Interviewer: The target is an endonuclease/exonuclease/phosphatase domain-containing protein from Glycine subgen. Soja.

Target sequence: MKIITYNIRGLGRGLKWALIRKLVKKERADMLCLQETKREVIDKKVCQALWGDSDASWELQPACNSAGGLLCIWNEETFKLENKLIGNGSIYLEGIWLTDGGKVMIVNIYLSCICQRMQDEGIIKEFNEWIADLEFEDVPCVG

Starting minibinder: MKVEVDEDGNFTVYDDDDFPLEVYIIGKKKPEEFDKNLEKILKFLVKLMKKRGIEVIVNVSRHNPDDDIEISDTITFILRPVK

Modelled complex:
Amino acid sequence: MKIITYNIRGLGRGLKWALIRKLVKKERADMLCLQETKREVIDKKVCQALWGDSDASWELQPACNSAGGLLCIWNEETFKLENKLIGNGSIYLEGIWLTDGGKVMIVNIYLSCICQRMQDEGIIKEFNEWIADLEFEDVPCVG
Amino acid sequence: MKVEVDEDGNFTVYDDDDFPLEVYIIGKKKPEEFDKNLEKILKFLVKLMKKRGIEVIVNVSRHNPDDDIEISDTITFILRPVK
Repeated sequence: MKIITYNIRGLGRGLKWALIRKLVKKERADMLCLQETKREVIDKKVCQALWGDSDASWELQPACNSAGGLLCIWNEETFKLENKLIGNGSIYLEGIWLTDGGKVMIVNIYLSCICQRMQDEGIIKEFNEWIADLEFEDVPCVG
Repeated sequence: MKVEVDEDGNFTVYDDDDFPLEVYIIGKKKPEEFDKNLEKILKFLVKLMKKRGIEVIVNVSRHNPDDDIEISDTITFILRPVK
């Protein structure tokens, strides 16, 4: 399993995308985690420019007023997503590493200046609510 | 949760029961300071790892108002219980 994580400091007009794509290819990355995309919308064309192959999935946490933003892109043949949470400044991906069957949670977090104090508490609260819903599906009586 | 940093910049994270966890840092070796916000998030993710019995890989970045582009603002933690 190889994960590239990088604070891109804005996706911009594409000057950085070819460099990231070359790195993804050179390292044979299974997942790319970007922080600070500064994009509210990211489509398939942008993801293909960053990743290169057409057989990738992605999840986006949109930027707010061109601040923050998170993007995860991964190889569907090596990582099977089972559960996700897109929070304010966070992406949680729970899945299976298909090469060895290992279960893993991949977490991508960006902390902005204005939202840091409330954002960390908000991230934890949103996640606690999500986990509680998952535990109800498992129905473990022991808690 | 308690975090200790050794002389080489390696982390040891102890959960709420002071049980040691394996923590692997990938990328830059400069988490010389834990701020309180990062500590709260890591404490929570340690609970998640224990509760669901899974490895948790965390990529955290923060806004750097000085925009020192040559210094990575991203820290990666791999949270894995010691067996």

Designer: All structures and binding changes here come from computed predictions for each mutant, not from measurements.

Interviewer: The first mutant carries N37Q, F44E and H63D. The binder's helical Asn37 touches target Asp120, Phe44 meets target Phe127 and Asn128, and loop residue His63 hydrogen-bonds to target Tyr110. Is it predicted to bind more strongly?

Designer: No, it appears far weaker, with no reliable placement on the target. Trading two contacting rings for acids probably sacrifices packing.

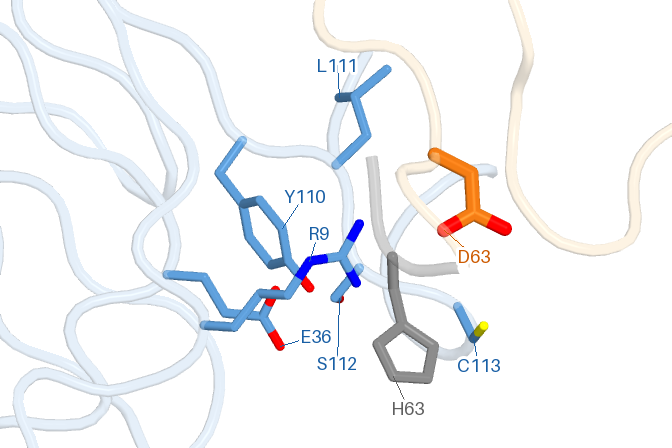
H63D on the parent's pose near target Tyr110 and Cys113, with old side chains gray, new ones orange and target residues blue. Dashes in these pictures mark polar contacts in a single prediction; the description keeps to bonds found in a majority of the models.

Interviewer: Next come N37K, E55K and N59T. Asn37 touches target Asp120, Glu55 in a loop touches target Val104, and Asn59, on the binder's pairing strand, meets target Thr5. Would you expect a looser hold?

Designer: No, the predicted hold is about unchanged. Thr59 hydrogen-bonds to target Thr5 and Lys37 shifts to target Gln116, but binder Arg52 now sits near the similarly charged target Lys103. Gains and costs may cancel.

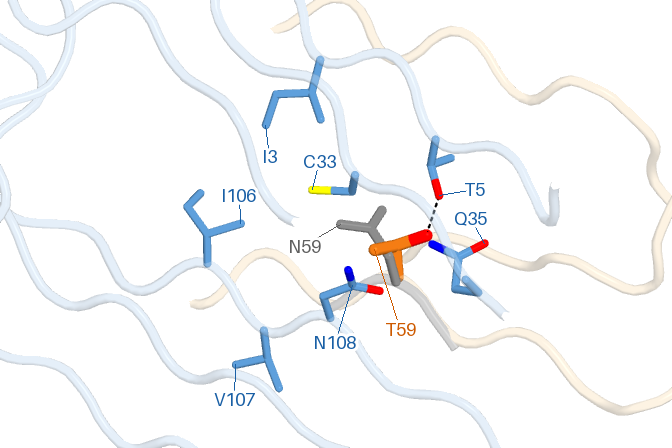
N59T beside target Thr5, Cys33 and Asn108.

Interviewer: Take I41E, K51Q and I71L. On the helix, Ile41 contacts target Leu111 and Lys51 salt-bridges to target Glu135; Ile71 has no lasting partner. Do these undermine the parent?

Designer: Yes, predicted binding weakens and the binder shifts. Glu41 only grazes target Tyr92 and Ile109, while Gln51 and Leu71 hold nothing steadily. A charge beside hydrophobic residues and the lost bridge could both contribute.

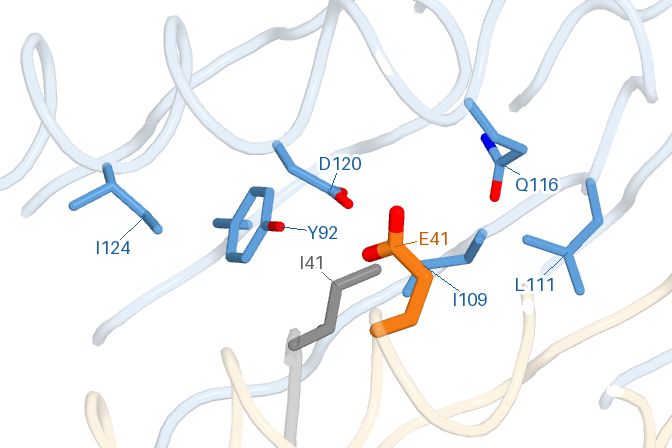
I41E near target Tyr92, Ile109 and Leu111.

Interviewer: What's the verdict on I41S, F44L and L48W? These helix positions rest against target Leu111, Phe127 and Met105, respectively.

Designer: Strongly unfavorable, with no dependable complex predicted. Shrinking two side chains and enlarging another probably spoils the helix's hydrophobic fit.

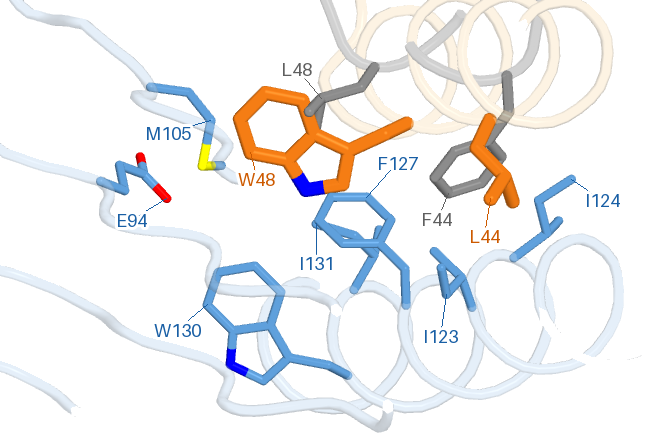
L48W and F44L on the parent's pose near target Met105, Phe127 and Ile131.

Interviewer: Arg52 ends the helix with a salt bridge to target Glu94, while Glu55 touches target Val104 and Thr74 touches target Thr5. Do R52L, E55F and T74H improve on the parent?

Designer: No, the prediction is a large step backward, leaving the arrangement uncertain. Leucine cannot form that bridge, though either new ring might also interfere.

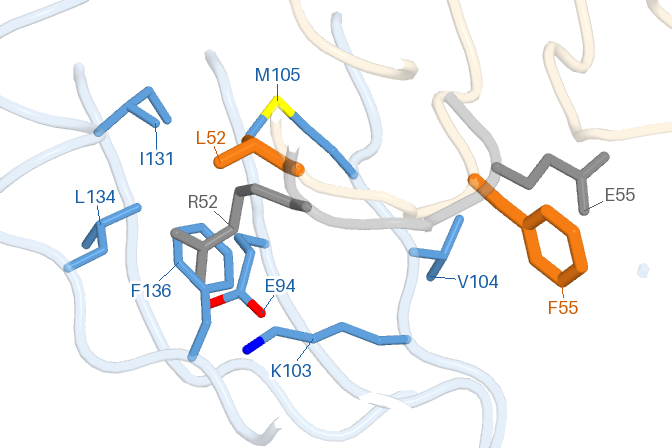
E55F and R52L near target Glu94 and Val104.

Interviewer: Are N59E, R62K and D73N predicted to strengthen binding? On the strand, Asn59 meets target Thr5 and Arg62 meets target Leu111; loop residue Asp73 pairs with target Arg9.

Designer: No, it looks much weaker, without a convincing binding mode. Glutamate may be too long and charged for position 59, and Asn73 gives up the charge pairing.

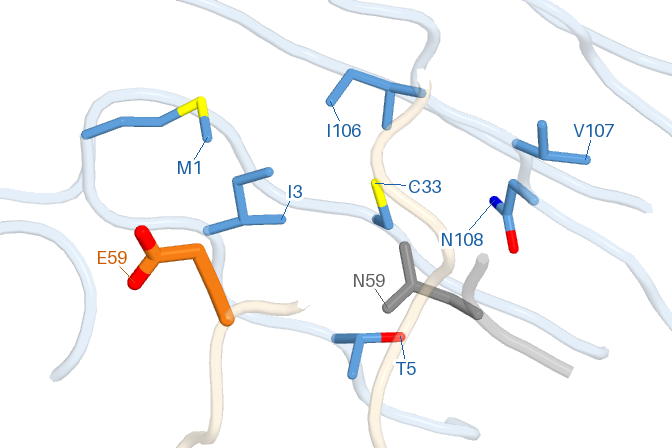
N59E on the parent's pose near target Thr5 and Cys33.

Interviewer: Would you expect R52E, N59R and D73E to loosen the hold? The original residues contact target Glu94, Thr5 and Arg9, respectively.

Designer: Yes, greatly, and the prediction settles on no clear position. Glu52 could repel target Glu94, and arginine may crowd position 59.

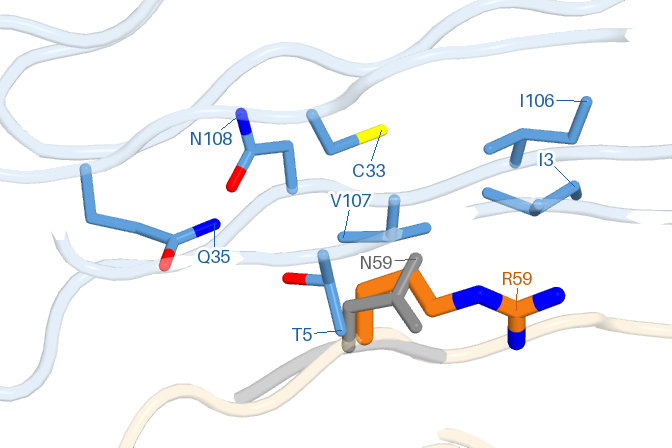
N59R near target Thr5, Cys33 and Gln35.

Interviewer: Three strand valines lie against target Met105, Val107 and Ile109, in that order. Do the replacements V56I, V58A and V60A undermine that fit?

Designer: No, they build on it, with stronger predicted binding. Ile56 and Ala58 keep their partners, though Ala60 scarcely reaches its own. Binder Arg52 gains target Ile131, and Asn59 adds a hydrogen bond to target Val107's backbone. Smaller side chains may let the strand settle, but no single replacement can take the credit. This becomes the parent.

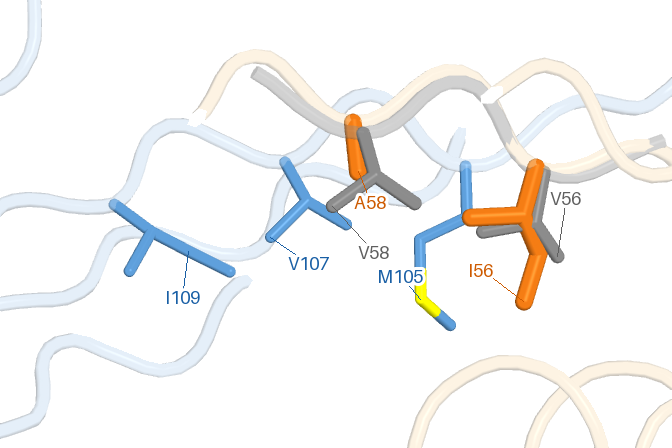
V56I and V58A beside target Met105 and Val107.

Interviewer: What's the verdict on L48M, I54T and D67F? Leu48 contacts target Tyr92, Met105, Phe127 and Ile131. Ile54, just past the helix, covers target Glu94 and Lys103 through Met105. Asp67 now lacks a steady partner.

Designer: Unfavorable, with much weaker binding predicted. Thr54 retains only target Lys103, Met48 loses target Ile131, and Phe67 just brushes target Arg9. Thinner hydrophobic packing is the likely cost.

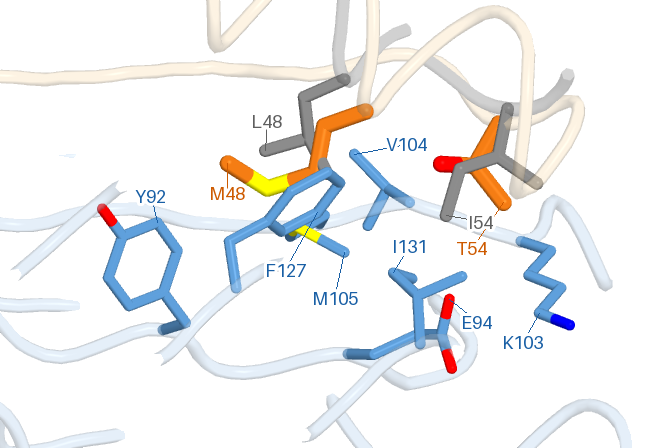
I54T and L48M near target Lys103, Met105 and Ile131.

Interviewer: Are L48I, I57S and S61L an improvement? Leu48 occupies that same patch. On the strand, Ile57 contacts target Met1, Ile3, Val104 and Ile106, and Ser61 hydrogen-bonds to target Asn7.

Designer: No, a major predicted setback, with no trustworthy placement. Serine probably leaves a hydrophobic gap at 57, while leucine brings bulk to a polar spot at 61.

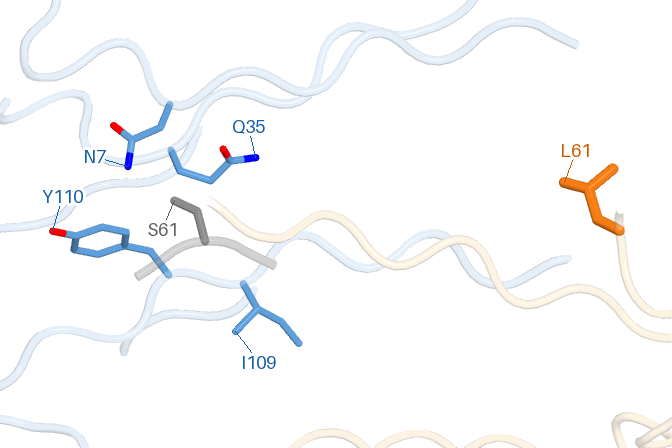
S61L on the parent's pose near target Asn7 and Gln35.

Interviewer: Lys40, on the helix, grazes target Asp120, Arg52 bridges to target Glu94, and Arg62 touches target Leu111. Should K40A, R52P and R62F bind more strongly?

Designer: No, they appear far weaker, and the binder moves. Phe62 keeps target Leu111, but Ala40 and Pro52 have no lasting contacts. Proline removes the bridge and may distort the helix end.

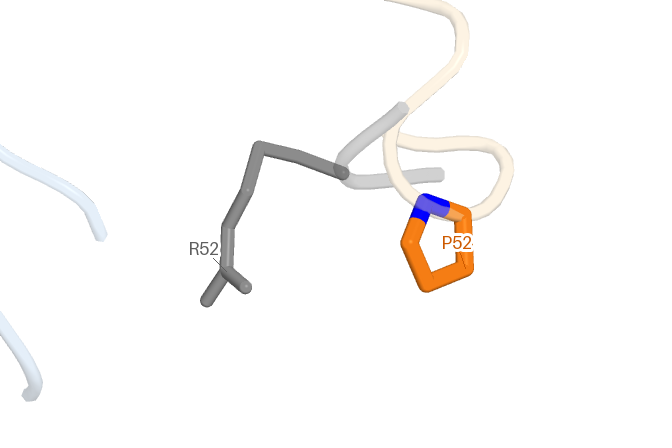
R52P, with the parent laid onto the mutant's pose and no target residue near enough to draw.

Interviewer: Would you expect I54E, H63I and S72L to loosen the hold? Among these loop residues, Ile54 covers target Met105 and its neighbors, His63 bonds to target Tyr110, and Ser72 has no regular partner.

Designer: Yes, sharply, and no credible complex is predicted. Glu54 would put an acid beside target Glu94, and isoleucine lacks histidine's hydrogen-bonding ring.

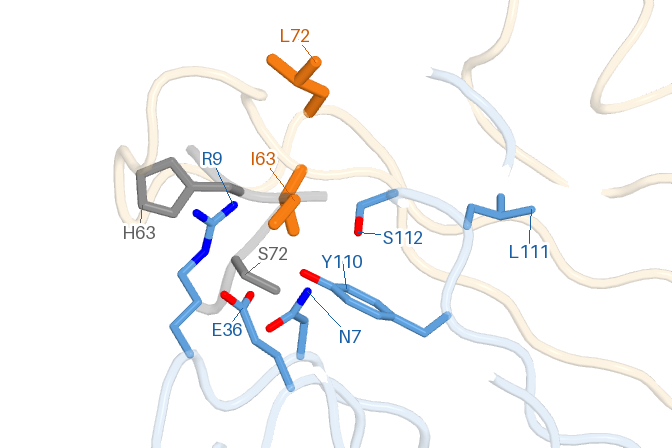
H63I and S72L near target Arg9 and Tyr110.

Interviewer: Do K40M, N59T and A60L undermine the parent? Lys40 skims target Asp120, Asn59 contacts target Thr5 and Val107, and Ala60 scarcely reaches target Ile109.

Designer: No, predicted binding improves. Leu60 fills out the contact with target Ile109, and Thr59 hydrogen-bonds to target Thr5 and touches Cys33. Met40 holds nothing steadily, and binder Leu48 loses target Ile131. N59T appeared earlier in a neutral mutant, so Leu60 may matter, but neither is isolated. This is the new parent.

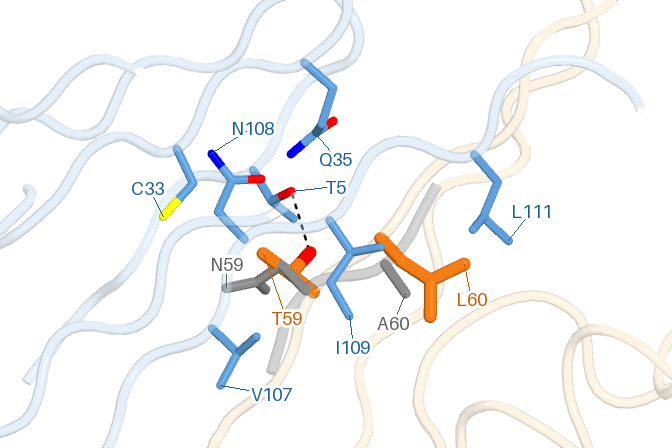
N59T and A60L beside target Thr5, Cys33 and Ile109.

Interviewer: What's the verdict on R62E, E70P and S72R? Arg62 touches target Leu111, loop residue Glu70 touches target Arg9, and Ser72 remains unengaged.

Designer: Unfavorable, with weaker predicted binding. Positions 62 and 70 keep their partners and Arg72 finds none, but binder His63 loses target Ser112 and Cys113. The loop may be subtly reshaped.

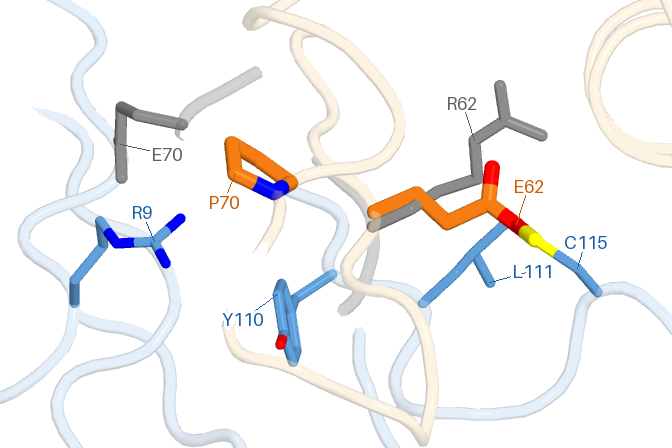
R62E and E70P near target Leu111 and Arg9, with the parent laid onto the mutant's pose.

Interviewer: Do E55P, I56V and A58I improve matters? Glu55 touches target Val104, Ile56 now only skims target Met105 and Val107, and Ala58 rests on target Val107.

Designer: No, a large predicted step backward. Pro55 keeps the backbone bond to target Met105 but loses Val104, while Val56 and Ile58 both make contact. Those changes hardly explain the drop; strain from proline or crowding at 58 is possible.

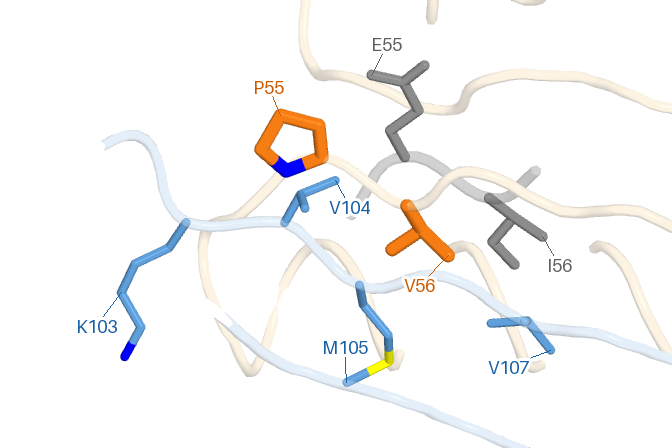
E55P and I56V near target Val104 and Met105.

Interviewer: Are L48I, A58W and N64W predicted to bind more strongly? Leu48 contacts target Tyr92 and Met105, Ala58 meets target Val107, and loop residue Asn64 has no steady contact.

Designer: No, far more weakly, with no reliable arrangement. Tryptophan may not fit at 58, and isoleucine's branching may suit the helix poorly.

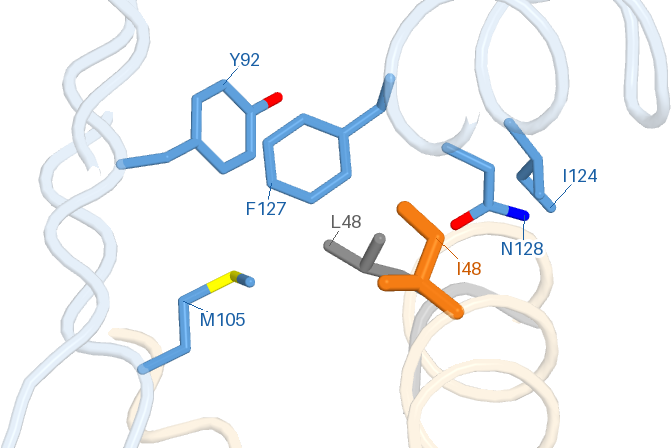
L48I on the parent's pose near target Tyr92 and Met105.

Interviewer: Which design comes out best overall?

Designer: The one carrying K40M, V56I, V58A, N59T and V60L. Its interface is confidently modelled, and its predicted binding is far stronger than the starting design's.

Final sequence: MKVEVDEDGNFTVYDDDDFPLEVYIIGKKKPEEFDKNLEMILKFLVKLMKKRGIEIIATLSRHNPDDDIEISDTITFILRPVK

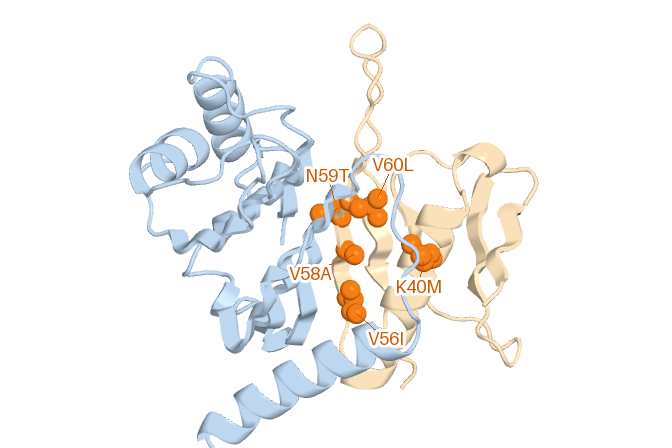
The final complex, with the target pale blue, the binder pale orange and the changed side chains as orange spheres.

Interviewer: What does this target want from a binder?

Designer: The predictions favor a strand whose backbone pairs along target Met105, Val107, Ile109 and Leu111. Along it, they favor hydrophobic Ile57, small Ala58, compact polar Thr59 and Ser61, and Leu60 against target Ile109, followed by His63 bonding to target Tyr110. Alongside, they favor hydrophobic Ile41, Phe44, Leu48 and Ile54, with Arg52 facing target Glu94.

They disfavor charges at those hydrophobic positions, long charged side chains at 59, bulk at 58 or 61, and proline at 52 or 55. Every mutant combines several replacements, so these individual preferences remain inferences.